# Reading a binder for FixK, one substitution at a time

The target is the nitrogen fixation regulation protein FixK.

Target sequence: MTIVNSSKSLLTAALRRHPWFDGVGDAALATLAERSRWLRFEAGDTLFSEGQAATSCLLVCEGSVQGLRYTADGGDKVFGHVGPGGWLSALTLFETSPRHLHSVRARTDGNGCLLQADAFRQLCLDDARFACRVMTHAANLVRHHTDQIDWLTSSSAEERLAEYVLRAGKPQADQPLALPLSHSQIAVKLGMRAETLSRIFSKWRREGIIASRRGTLYVLRLAPLEQLASGC

Starting binder: NHRRILKIIERIVESLEKEIDEAADTGDSSPLRKLMMKMLKLLAALKKLLTYLIIFNGDGDDVTVFDFDDTVDDDDRRRRRRRRR

Predicted structure:
């Protein structure tokens, strides 16, 4: 990870491309940019650490970053990815004694705007339209988390896995199933143990729903997955 | 019961979205501070509940929900997803 003192014009141009800053005056944007830094990162860089005081938020401009938790055995659990136009810790800055909720690590090389917390909060206080956009983002996250809770409390692990395979894998006849996450990452994302995921895949293989050929998965029958994903 | 609680939360979000739209139309940000604090409290409670549910369903694994902006996730369907009615 490298913090780069980029020109204000480069940083300002990056912020101008993001819809949250539509209509923000040049002076206000320059003030934010003066207190902010251009961040360049390489794959594997740690950008934020879980539990550390949140003194900035990140707008990803190029590349992708991943949220994760390190485990006691020296491994990690990756929960998700954030790419261009996405935010890390923007809402966290408004909490009392804000701290980063998860570690953030660069998944690819990239760059972004590292916005200083006081300057970001001050823009919300000074510009109603900007504040409304930040609040709209917050409302969307509440809705997303509510849907996620509903999903976890209303569906079995098997139903959640079927939905994930259909949505993320987009399975097609005679094509390898290409999932964007490892099986252990999928298990974490879907709220199950890795062993449970393995047992479900073994069940589906026995039932002729999927097959493993040369270490690659194929979906043989879509209908059972569709029935599971439709849940009643 | 979870379904009733989730419906109450949906109504709260709809009310907050309406208040956000009204504030945007007037250009007055003074009511937004209270709305922001309400929303942050709700979001914190949801994160805590979600963490508990994942730990409970994960059979003791250290599973935590990453709080991230899903605008980076190309799947907009997450925001409108409905599994049941």
């Amino acid at each position: 990870m490298t913090i780069v003192n980029s020109s204000k014009s480069l940083l300002t141009a990056a912020l101008r491309r993001h819809p949250w800053f539509d209509g923000v005056g040049d002076a206000a944007l320059a003030t934010l940019a003066e207190r902010s830094r251009w961040l360049r990162f390489e794959a594997g860089d740690t950008l934020f650490s879980e539990g550390q005081a949140a003194t900035s938020c990140l707008l990803v401009c190029e590349g992708s970053v991943q949220g994760l938790r390190y485990t006691a055995d020296g491994g990690d659990k990756v929960f998700g990815h954030v790419g261009p136009g996405g935010w890390l810790s923007a809402l966290t800055l408004f909490e009392t004694s804000p701290r980063h909720l998860h570690s953030v690590r660069a998944r690819t090389d990239g760059n972004g705007c590292l916005l200083q917390a006081d300057a970001f909060r001050q823009l919300c206080l000074d510009d109603a339209r900007f504040a409304c956009r930040v609040m709209t983002h917050a409302a969307n996250l509440v809705r997303h988390h509510t849907d996620q809770i509903d999903w976890l409390t209303s569906s079995s692990a098997e139903e959640r896995l079927a939905e994930y395979v259909l949505r993320a894998g987009k399975p097609q006849a005679d094509q390898p199933l290409a999932l964007p996450l490892s099986h252990s990452q999928i298990a974490v994302k879907l709220g199950m143990r890795a062993e449970t995921l393995s047992r479900i895949f073994s069940k589906w293989r026995r039932e002729g729903i999927i097959a493993s050929r040369r270490g690659t998965l194929y979906v043989l029958r879509l209908a059972p997955l569709e029935q599971l994903a439709s849940g009643c | 019961n979870h379904r009733r609680i989730l419906k109450i939360i949906e109504r709260i979000v709809e009310s907050l979205e309406k208040e956000i739209d009204e504030a945007a139309d007037t250009g007055d940000s003074s009511p937004l501070r209270k709305l922001m604090m309400k929303m942050l409290k709700l979001l914190a409670a949801l994160k805590k509940l979600l963490t508990y549910l994942i730990i409970f369903n994960g059979d003791g694994d250290d599973v935590t929900v990453f709080d991230f902006d899903d605008t980076v996730d190309d799947d907009d369907r997450r925001r409108r997803r409905r599994r049941r009615r």

No binding has been measured here: every structure, and every effect of a substitution, is a computed prediction.

## A44K

A44 sits on the binder's helix 2 and makes no steady contact with the target. The substitution swaps this small, nonpolar side chain for a long, positively charged one. What happens when lysine takes the place of alanine here?

Result: The mutant is less likely to bind, by the model, so the starting design remains the incumbent. K44 has no reliably modelled placement against the target. A plausible reason is that the added bulk and charge suit this spot poorly.

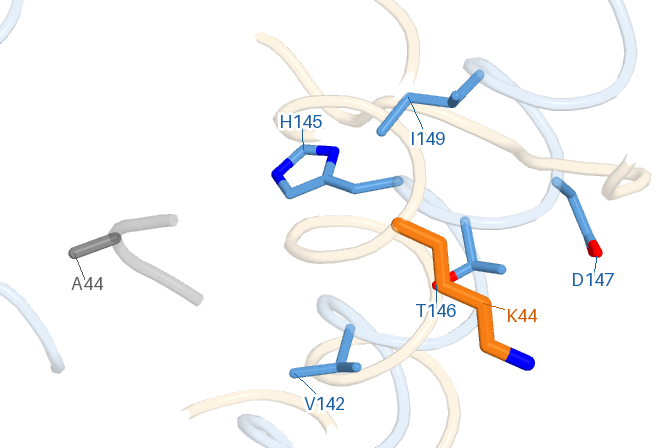
Close-up of A44K, laid onto the earlier pose, with the old side chain in gray, the new one in orange and the target's V142, H145, T146, D147 and I149 in blue. In every panel, a dashed line is a polar contact in that particular model; the text goes by what most predictions agree on, which may be fewer bonds.

## A23L with A24E

Both residues are on the binder's helix 1. A23 only grazes the target's C132, while A24 rests against it. One substitution enlarges a nonpolar side chain; the other brings in a negative charge. How does the pair fare?

Result: The pair is computed to be favorable, and this mutant becomes the incumbent. L23 now packs against the target's A128 and C132, and E24 keeps its contact with C132. The binder also shifts, and S29's side chain gains a hydrogen bond to the backbone of the target's L125. The larger nonpolar surface of L23 may help, but the two substitutions are not separated.

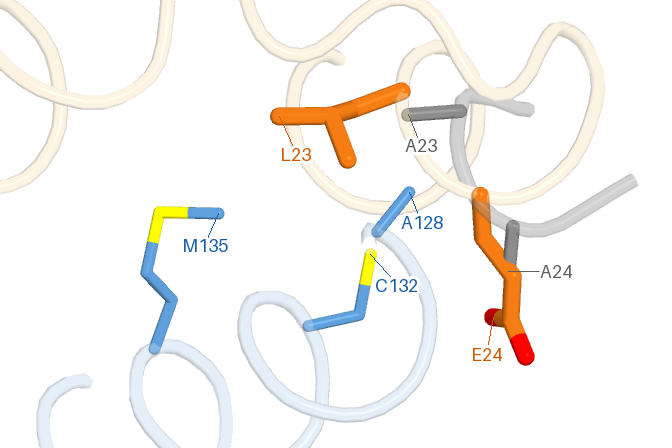
Close-up of A23L and A24E with the target's A128, C132 and M135.

## M39Q

M39, on helix 2, lies against the target's A138 and A139. Glutamine is similar in length but ends in a polar amide. Can it stand in for methionine?

Result: The substitution is predicted to be severely damaging, and the incumbent stays. The model finds no dependable placement for Q39. The likely reason is polarity: an amide gains little from the nonpolar alanines that methionine covers.

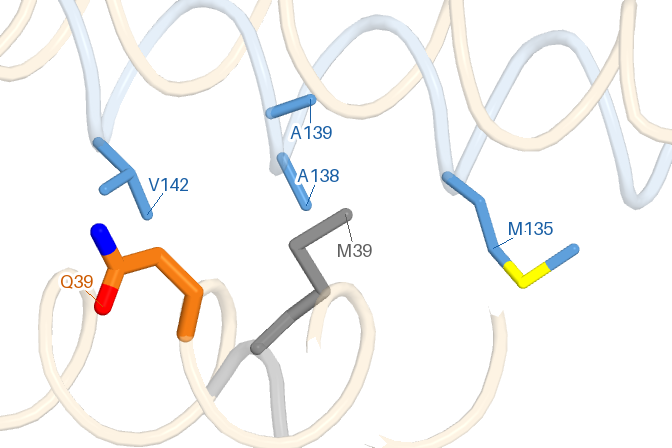
Close-up of M39Q, laid onto the earlier pose, with the target's M135, A138, A139 and V142.

## V65T

V65 is in a binder loop, where it makes only a slight contact with the target's F79. Threonine has much the same size but carries a hydroxyl. Does the exchange matter?

Result: It is predicted to be tolerated, with no real change, and the incumbent stays. T65 has no steady contact with the target, while neighboring F66 picks up one with the target's Q148. Since V65 contributes little contact, there is probably little to lose.

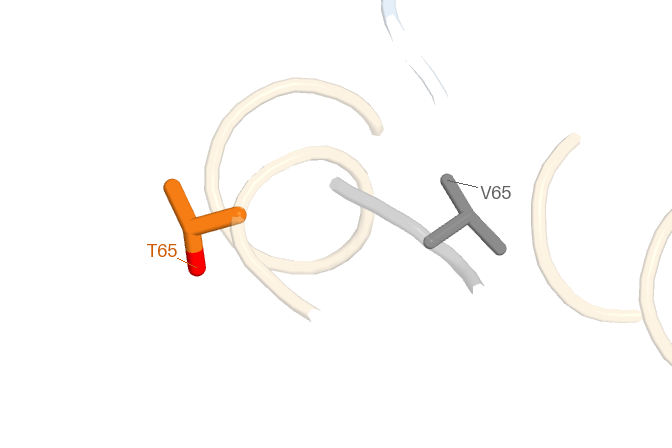
Close-up of V65T, with the old binder laid onto the new pose.

## S29K with I55E

In the incumbent, S29 sits in the loop between helices 1 and 2, its side chain hydrogen-bonded to the backbone of the target's L125. I55, on helix 2, touches nothing steadily. Both substitutions introduce charge. Where does that leave the design?

Result: Predicted affinity hardly moves, so the incumbent stays. K29's side chain hydrogen-bonds to the backbone of the target's L125 and D126 and lies against L125, D126 and A128; E55 remains without steady contact. Meanwhile, the binder's L32 loses its contact with the target's C124. That loss may offset the gains at K29, though the pair cannot be untangled here.

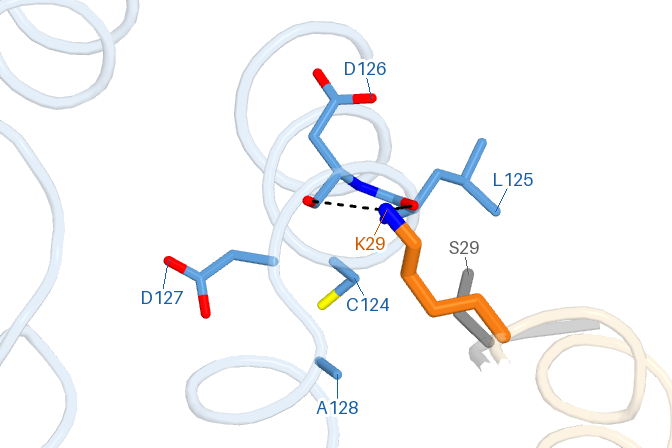
Close-up of S29K with the target's C124, L125, D126, D127 and A128.

## D67I

D67 is a loop residue that only brushes the target's L141. Isoleucine removes its negative charge and offers a branched, nonpolar side chain instead. Is that a good trade beside a leucine?

Result: The mutant is far less likely to bind, by the model, and the incumbent is kept. I67 has no trustworthy modelled position. D67's contact is too slight to explain so large a predicted drop, and the cause remains open.

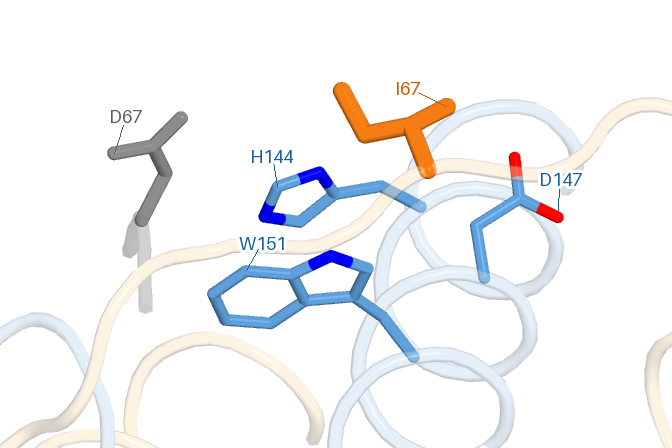
Close-up of D67I, laid onto the earlier pose, with the target's H144, D147 and W151.

## L23F with D61L

L23, already part of the incumbent, packs against the target's A128 and C132. D61 is a loop residue without steady contact. Both substitutions add nonpolar surface. Does more surface mean a better binder?

Result: The pair is predicted to be tolerated, no better and no worse, and the incumbent stays. F23 reaches the target's R129 as well as A128 and C132, and L61 meets K77 and V188. But as the pose shifts, the binder's L6 loses the target's I149 and E24 loses C132. Gains and losses may roughly cancel.

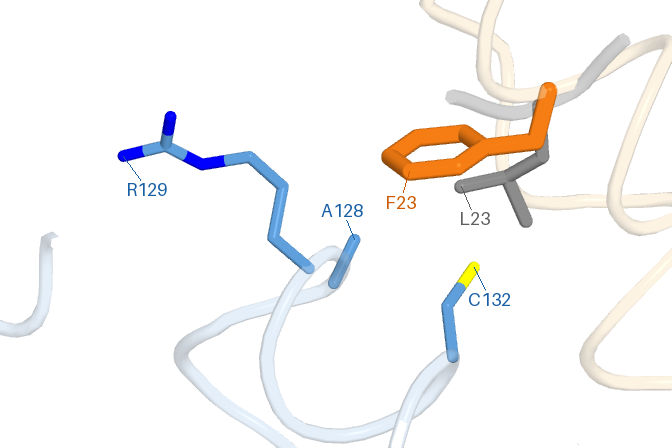
Close-up of L23F, with the old binder laid onto the new pose, and the target's A128, R129 and C132.

## L53F

L53, near the end of helix 2, packs against the target's I149 and T153. Phenylalanine is also nonpolar, but larger and aromatic. Will the site accept it?

Result: The substitution is computed to be neutral, and the incumbent stays. F53 meets the same two target residues. Keeping a nonpolar side chain there probably preserves the contact.

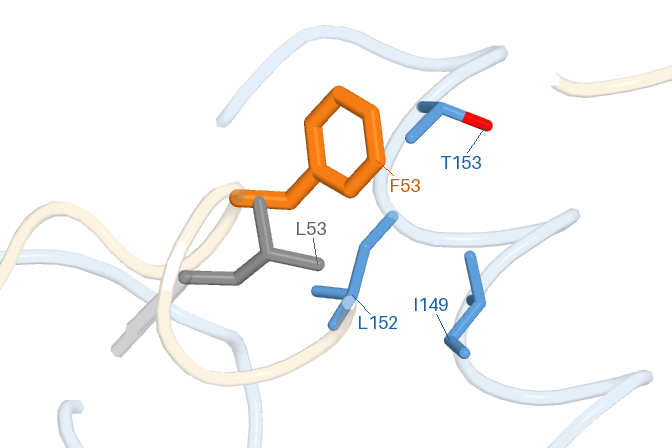
Close-up of L53F with the target's I149, L152 and T153.

## L40Y with K47S and G60T

L40, on helix 2, packs against the target's L91, F94 and E95. K47, on the same helix, and G60, in a loop, have no steady contact. The mutant gains an aromatic ring with a hydroxyl, a shorter polar side chain and a threonine. What do the three do together?

Result: Predicted affinity rises, and this mutant is the new incumbent. Y40 packs against the target's L91, T92, E95 and L101 and hydrogen-bonds to E95. S47 hydrogen-bonds to the target's H102, while T60 touches nothing steadily. Tyrosine's mix of aromatic surface and polar hydroxyl plausibly suits this mixed patch, but the gain belongs to the trio.

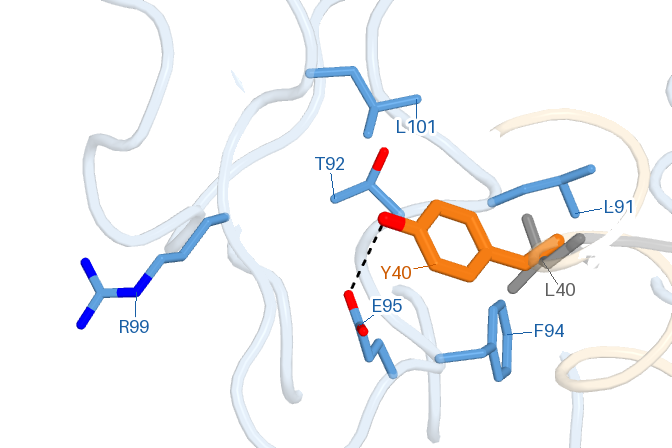
Close-up of L40Y with the target's L91, T92, F94, E95, R99 and L101.

## L32I

L32, on helix 2, packs against the target's C124, L125, A131 and M135. Isoleucine has the same atoms, but branches closer to the backbone. Can so small a change in shape register?

Result: It is predicted to be advantageous, and the mutant becomes the incumbent. I32 keeps C124, L125 and A131, and exchanges M135 for A128. Elsewhere, Y40 loses its hydrogen bond to the target's E95. The branched shape may fit better, but the contacts alone do not clearly explain the gain.

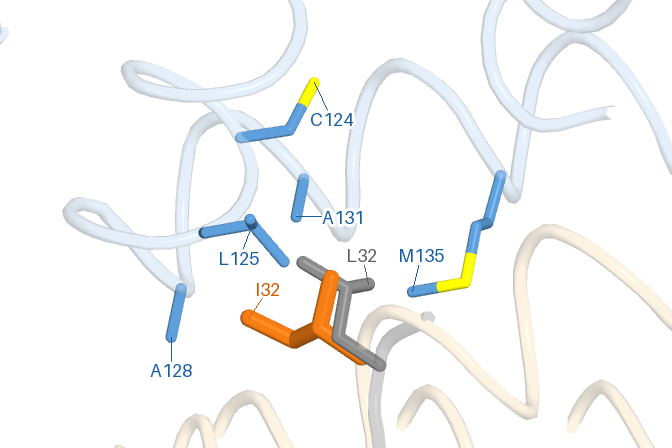
Close-up of L32I with the target's C124, L125, A128, A131 and M135.

## S29K alone

S29 now makes only a faint contact with the target's L125. The lysine substitution returns, this time without I55E and in a changed incumbent. What does it do by itself?

Result: The mutant is more likely to bind, by the model, and takes over as the incumbent. K29's side chain hydrogen-bonds to the backbone of the target's D126 and packs against that residue. Its positive charge probably suits the acidic D126. The earlier pairing with I55E showed no such gain, so the benefit may depend on the surroundings.

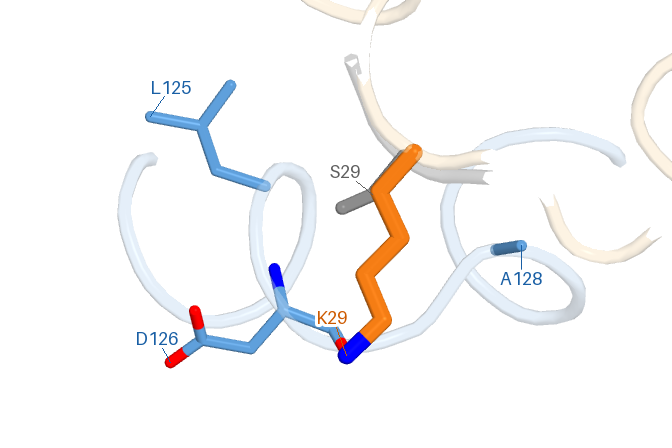
Close-up of S29K with the target's L125, D126 and A128.

## L53F, in the current incumbent

L53 still packs against the target's I149 and T153. The phenylalanine substitution is the one already seen, but the binder around it has changed. Does the earlier answer carry over?

Result: This time it is predicted to be strongly damaging, and the incumbent stays. F53 has no dependable modelled placement. The larger ring may be harder to accommodate in this version of the binder, but L53's unchanged contacts do not show why.

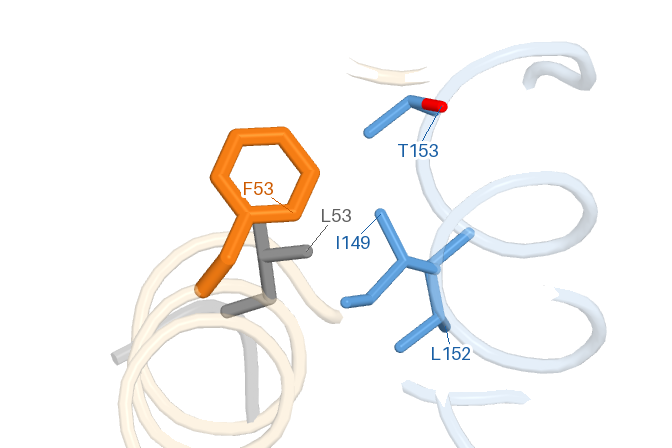
Close-up of L53F, laid onto the earlier pose, with the target's I149, L152 and T153.

## E14D with L16W and V65T

On helix 1, E14 only skims the target's R143, and L16 has no steady contact. In the loop, V65 packs against the target's F79. The mutant shortens an acid, adds a large aromatic ring and exchanges valine for threonine. What is the combined effect?

Result: The trio is computed to be favorable, and this mutant becomes the incumbent. D14 forms a salt bridge with the target's R143, W16 packs against V142, and T65 only lightly touches F79 and L152. Opposite charges at R143 and added nonpolar surface at V142 are plausible contributors, though no single substitution can claim the gain.

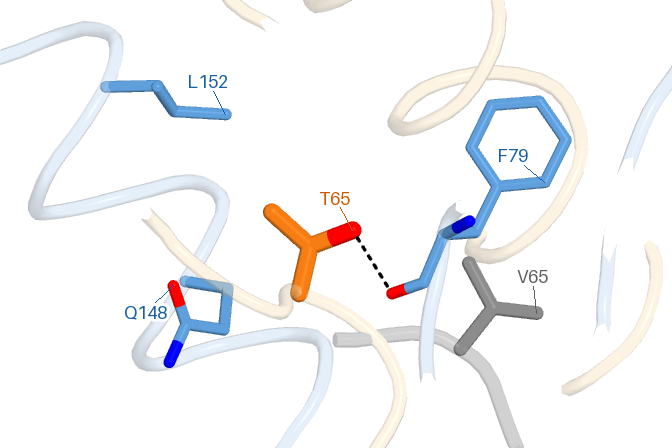
Close-up of V65T, with the old binder laid onto the new pose, and the target's F79, Q148 and L152.

## L6M with V13A and I54V

On helix 1, L6 packs against the target's T146 and D150, and V13 against A139, V142 and R143. On helix 2, I54 packs against F79. All three substitutions stay nonpolar, and two trim the side chain. Is nonpolar character enough?

Result: The mutant is predicted to be badly damaging, and the incumbent stays. None of the three new side chains has a reliable modelled position. Lost bulk at V13 and I54 may contribute, but the trio cannot be divided.

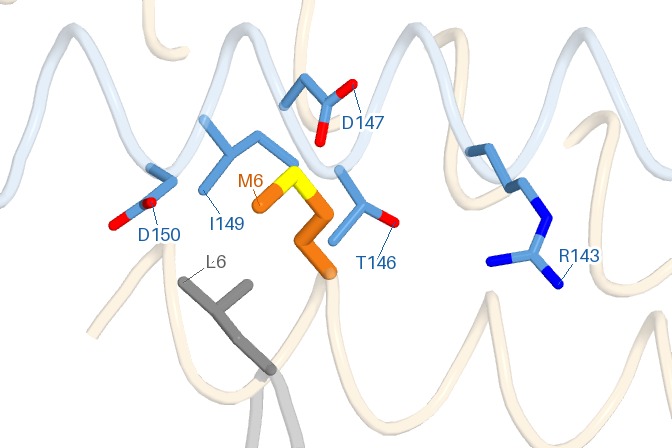
Close-up of L6M, laid onto the earlier pose, with the target's R143, T146, D147, I149 and D150.

## L50I

L50, on helix 2, packs against the target's H145, Q148 and I149. As at position 32, leucine gives way to isoleucine. Does the same exchange work here?

Result: Predicted affinity falls sharply, and the incumbent stays. I50 keeps H145 but loses Q148 and I149, and the binder shifts. Isoleucine's different shape probably covers this patch less well.

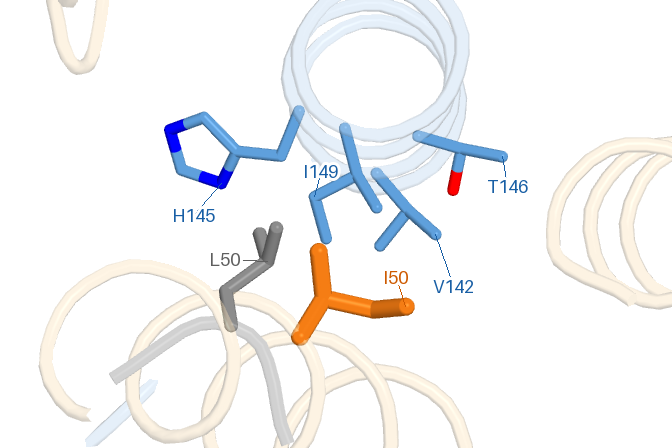
Close-up of L50I, with the old binder laid onto the new pose, and the target's V142, H145, T146 and I149.

## I32L with L43M and F68D

I32 packs against the target's L125 and A131, L43 against L141, V142 and H145, and the loop residue F68 against V82 and L88. The mutant restores leucine at 32, places a flexible methionine at 43 and puts a charge at 68. How does it compare?

Result: The combination is computed to be unfavorable, and the incumbent stays. L32 regains the target's M135, and M43 meets L91 and V142, but D68 has no steady contact. A charged side chain is a poor substitute for phenylalanine beside V82 and L88, which may be part of the cause.

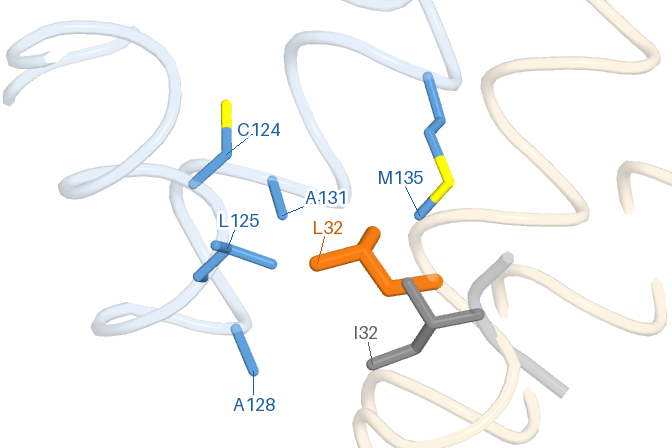
Close-up of I32L with the target's C124, L125, A128, A131 and M135.

## H2Y

H2, near the start of helix 1, only lightly touches the target's T153. Tyrosine brings a larger aromatic ring. Does it find more to hold?

Result: The substitution is predicted to be tolerated, without a clear gain, and the incumbent stays. Y2 packs against T153, and L6 regains the target's I149. The extra contact at this end of the helix probably adds little.

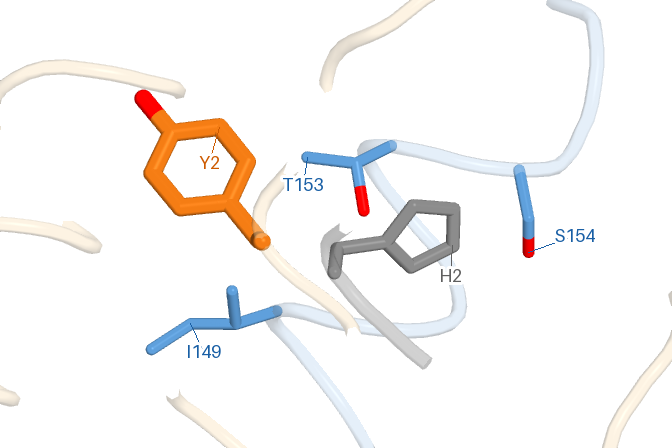
Close-up of H2Y with the target's I149, T153 and S154.

## K48N

K48, on helix 2, has no steady contact with the target. Asparagine is shorter, polar and uncharged. What changes?

Result: Predicted affinity stays about level, and the incumbent is kept. N48 hydrogen-bonds to the target's R69 as the pose shifts slightly or more; the model gives no sign that this new bond improves binding.

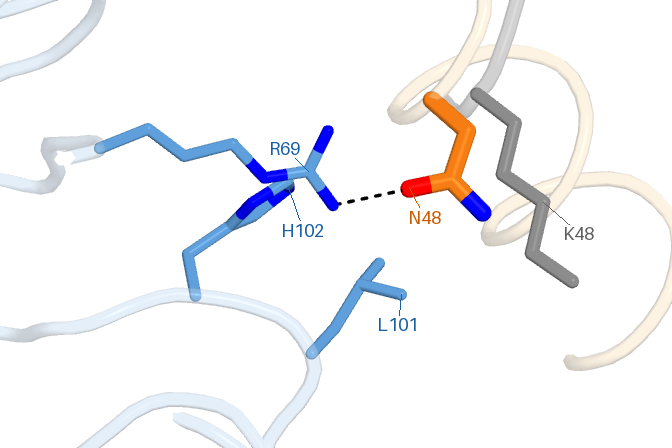
Close-up of K48N with the target's R69, L101 and H102.

## The final design

The best design is the incumbent established by E14D, L16W and V65T, which also carries A23L, A24E, L40Y, K47S, G60T, L32I and S29K. It is predicted to bind far better than the starting design.

Final binder: NHRRILKIIERIVDSWEKEIDELEDTGDKSPIRKLMMKMYKLLAALSKLLTYLIIFNGDTDDVTTFDFDDTVDDDDRRRRRRRRR

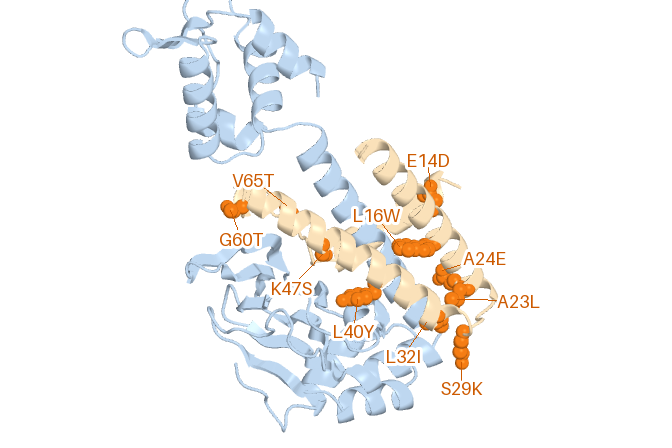
The whole final complex, with the target in pale blue, the binder in pale orange and the side chains that differ from the start as orange spheres.

## What this target wants from a binder

The predictions favor two binder helices that lay nonpolar side chains along the target's helical surface. Positions 39, 50 and 53 carry much of this: methionine is favored over glutamine at 39, and leucine over isoleucine at 50. Leucine is the safer choice at 53, where phenylalanine is tolerated in one background and damaging in another. Isoleucine is favored at 32, so shape must be judged site by site. L6, V13, L43, I54 and F68 also belong to the interface, but their substitutions were tested only in groups.

Around this core, charge should match the target. Lysine at 29 suits D126, though its benefit varies with background, and acids at 14 and 17 can pair with R143. Tyrosine at 40 and tryptophan at 16 are promising, but each arrived in a group.

The predictions advise against lysine at 44 and isoleucine at 67, the latter for reasons still unclear. Positions 2 and 48 look permissive, as does 65 for threonine. A new contact there, or anywhere, is not by itself a predicted gain.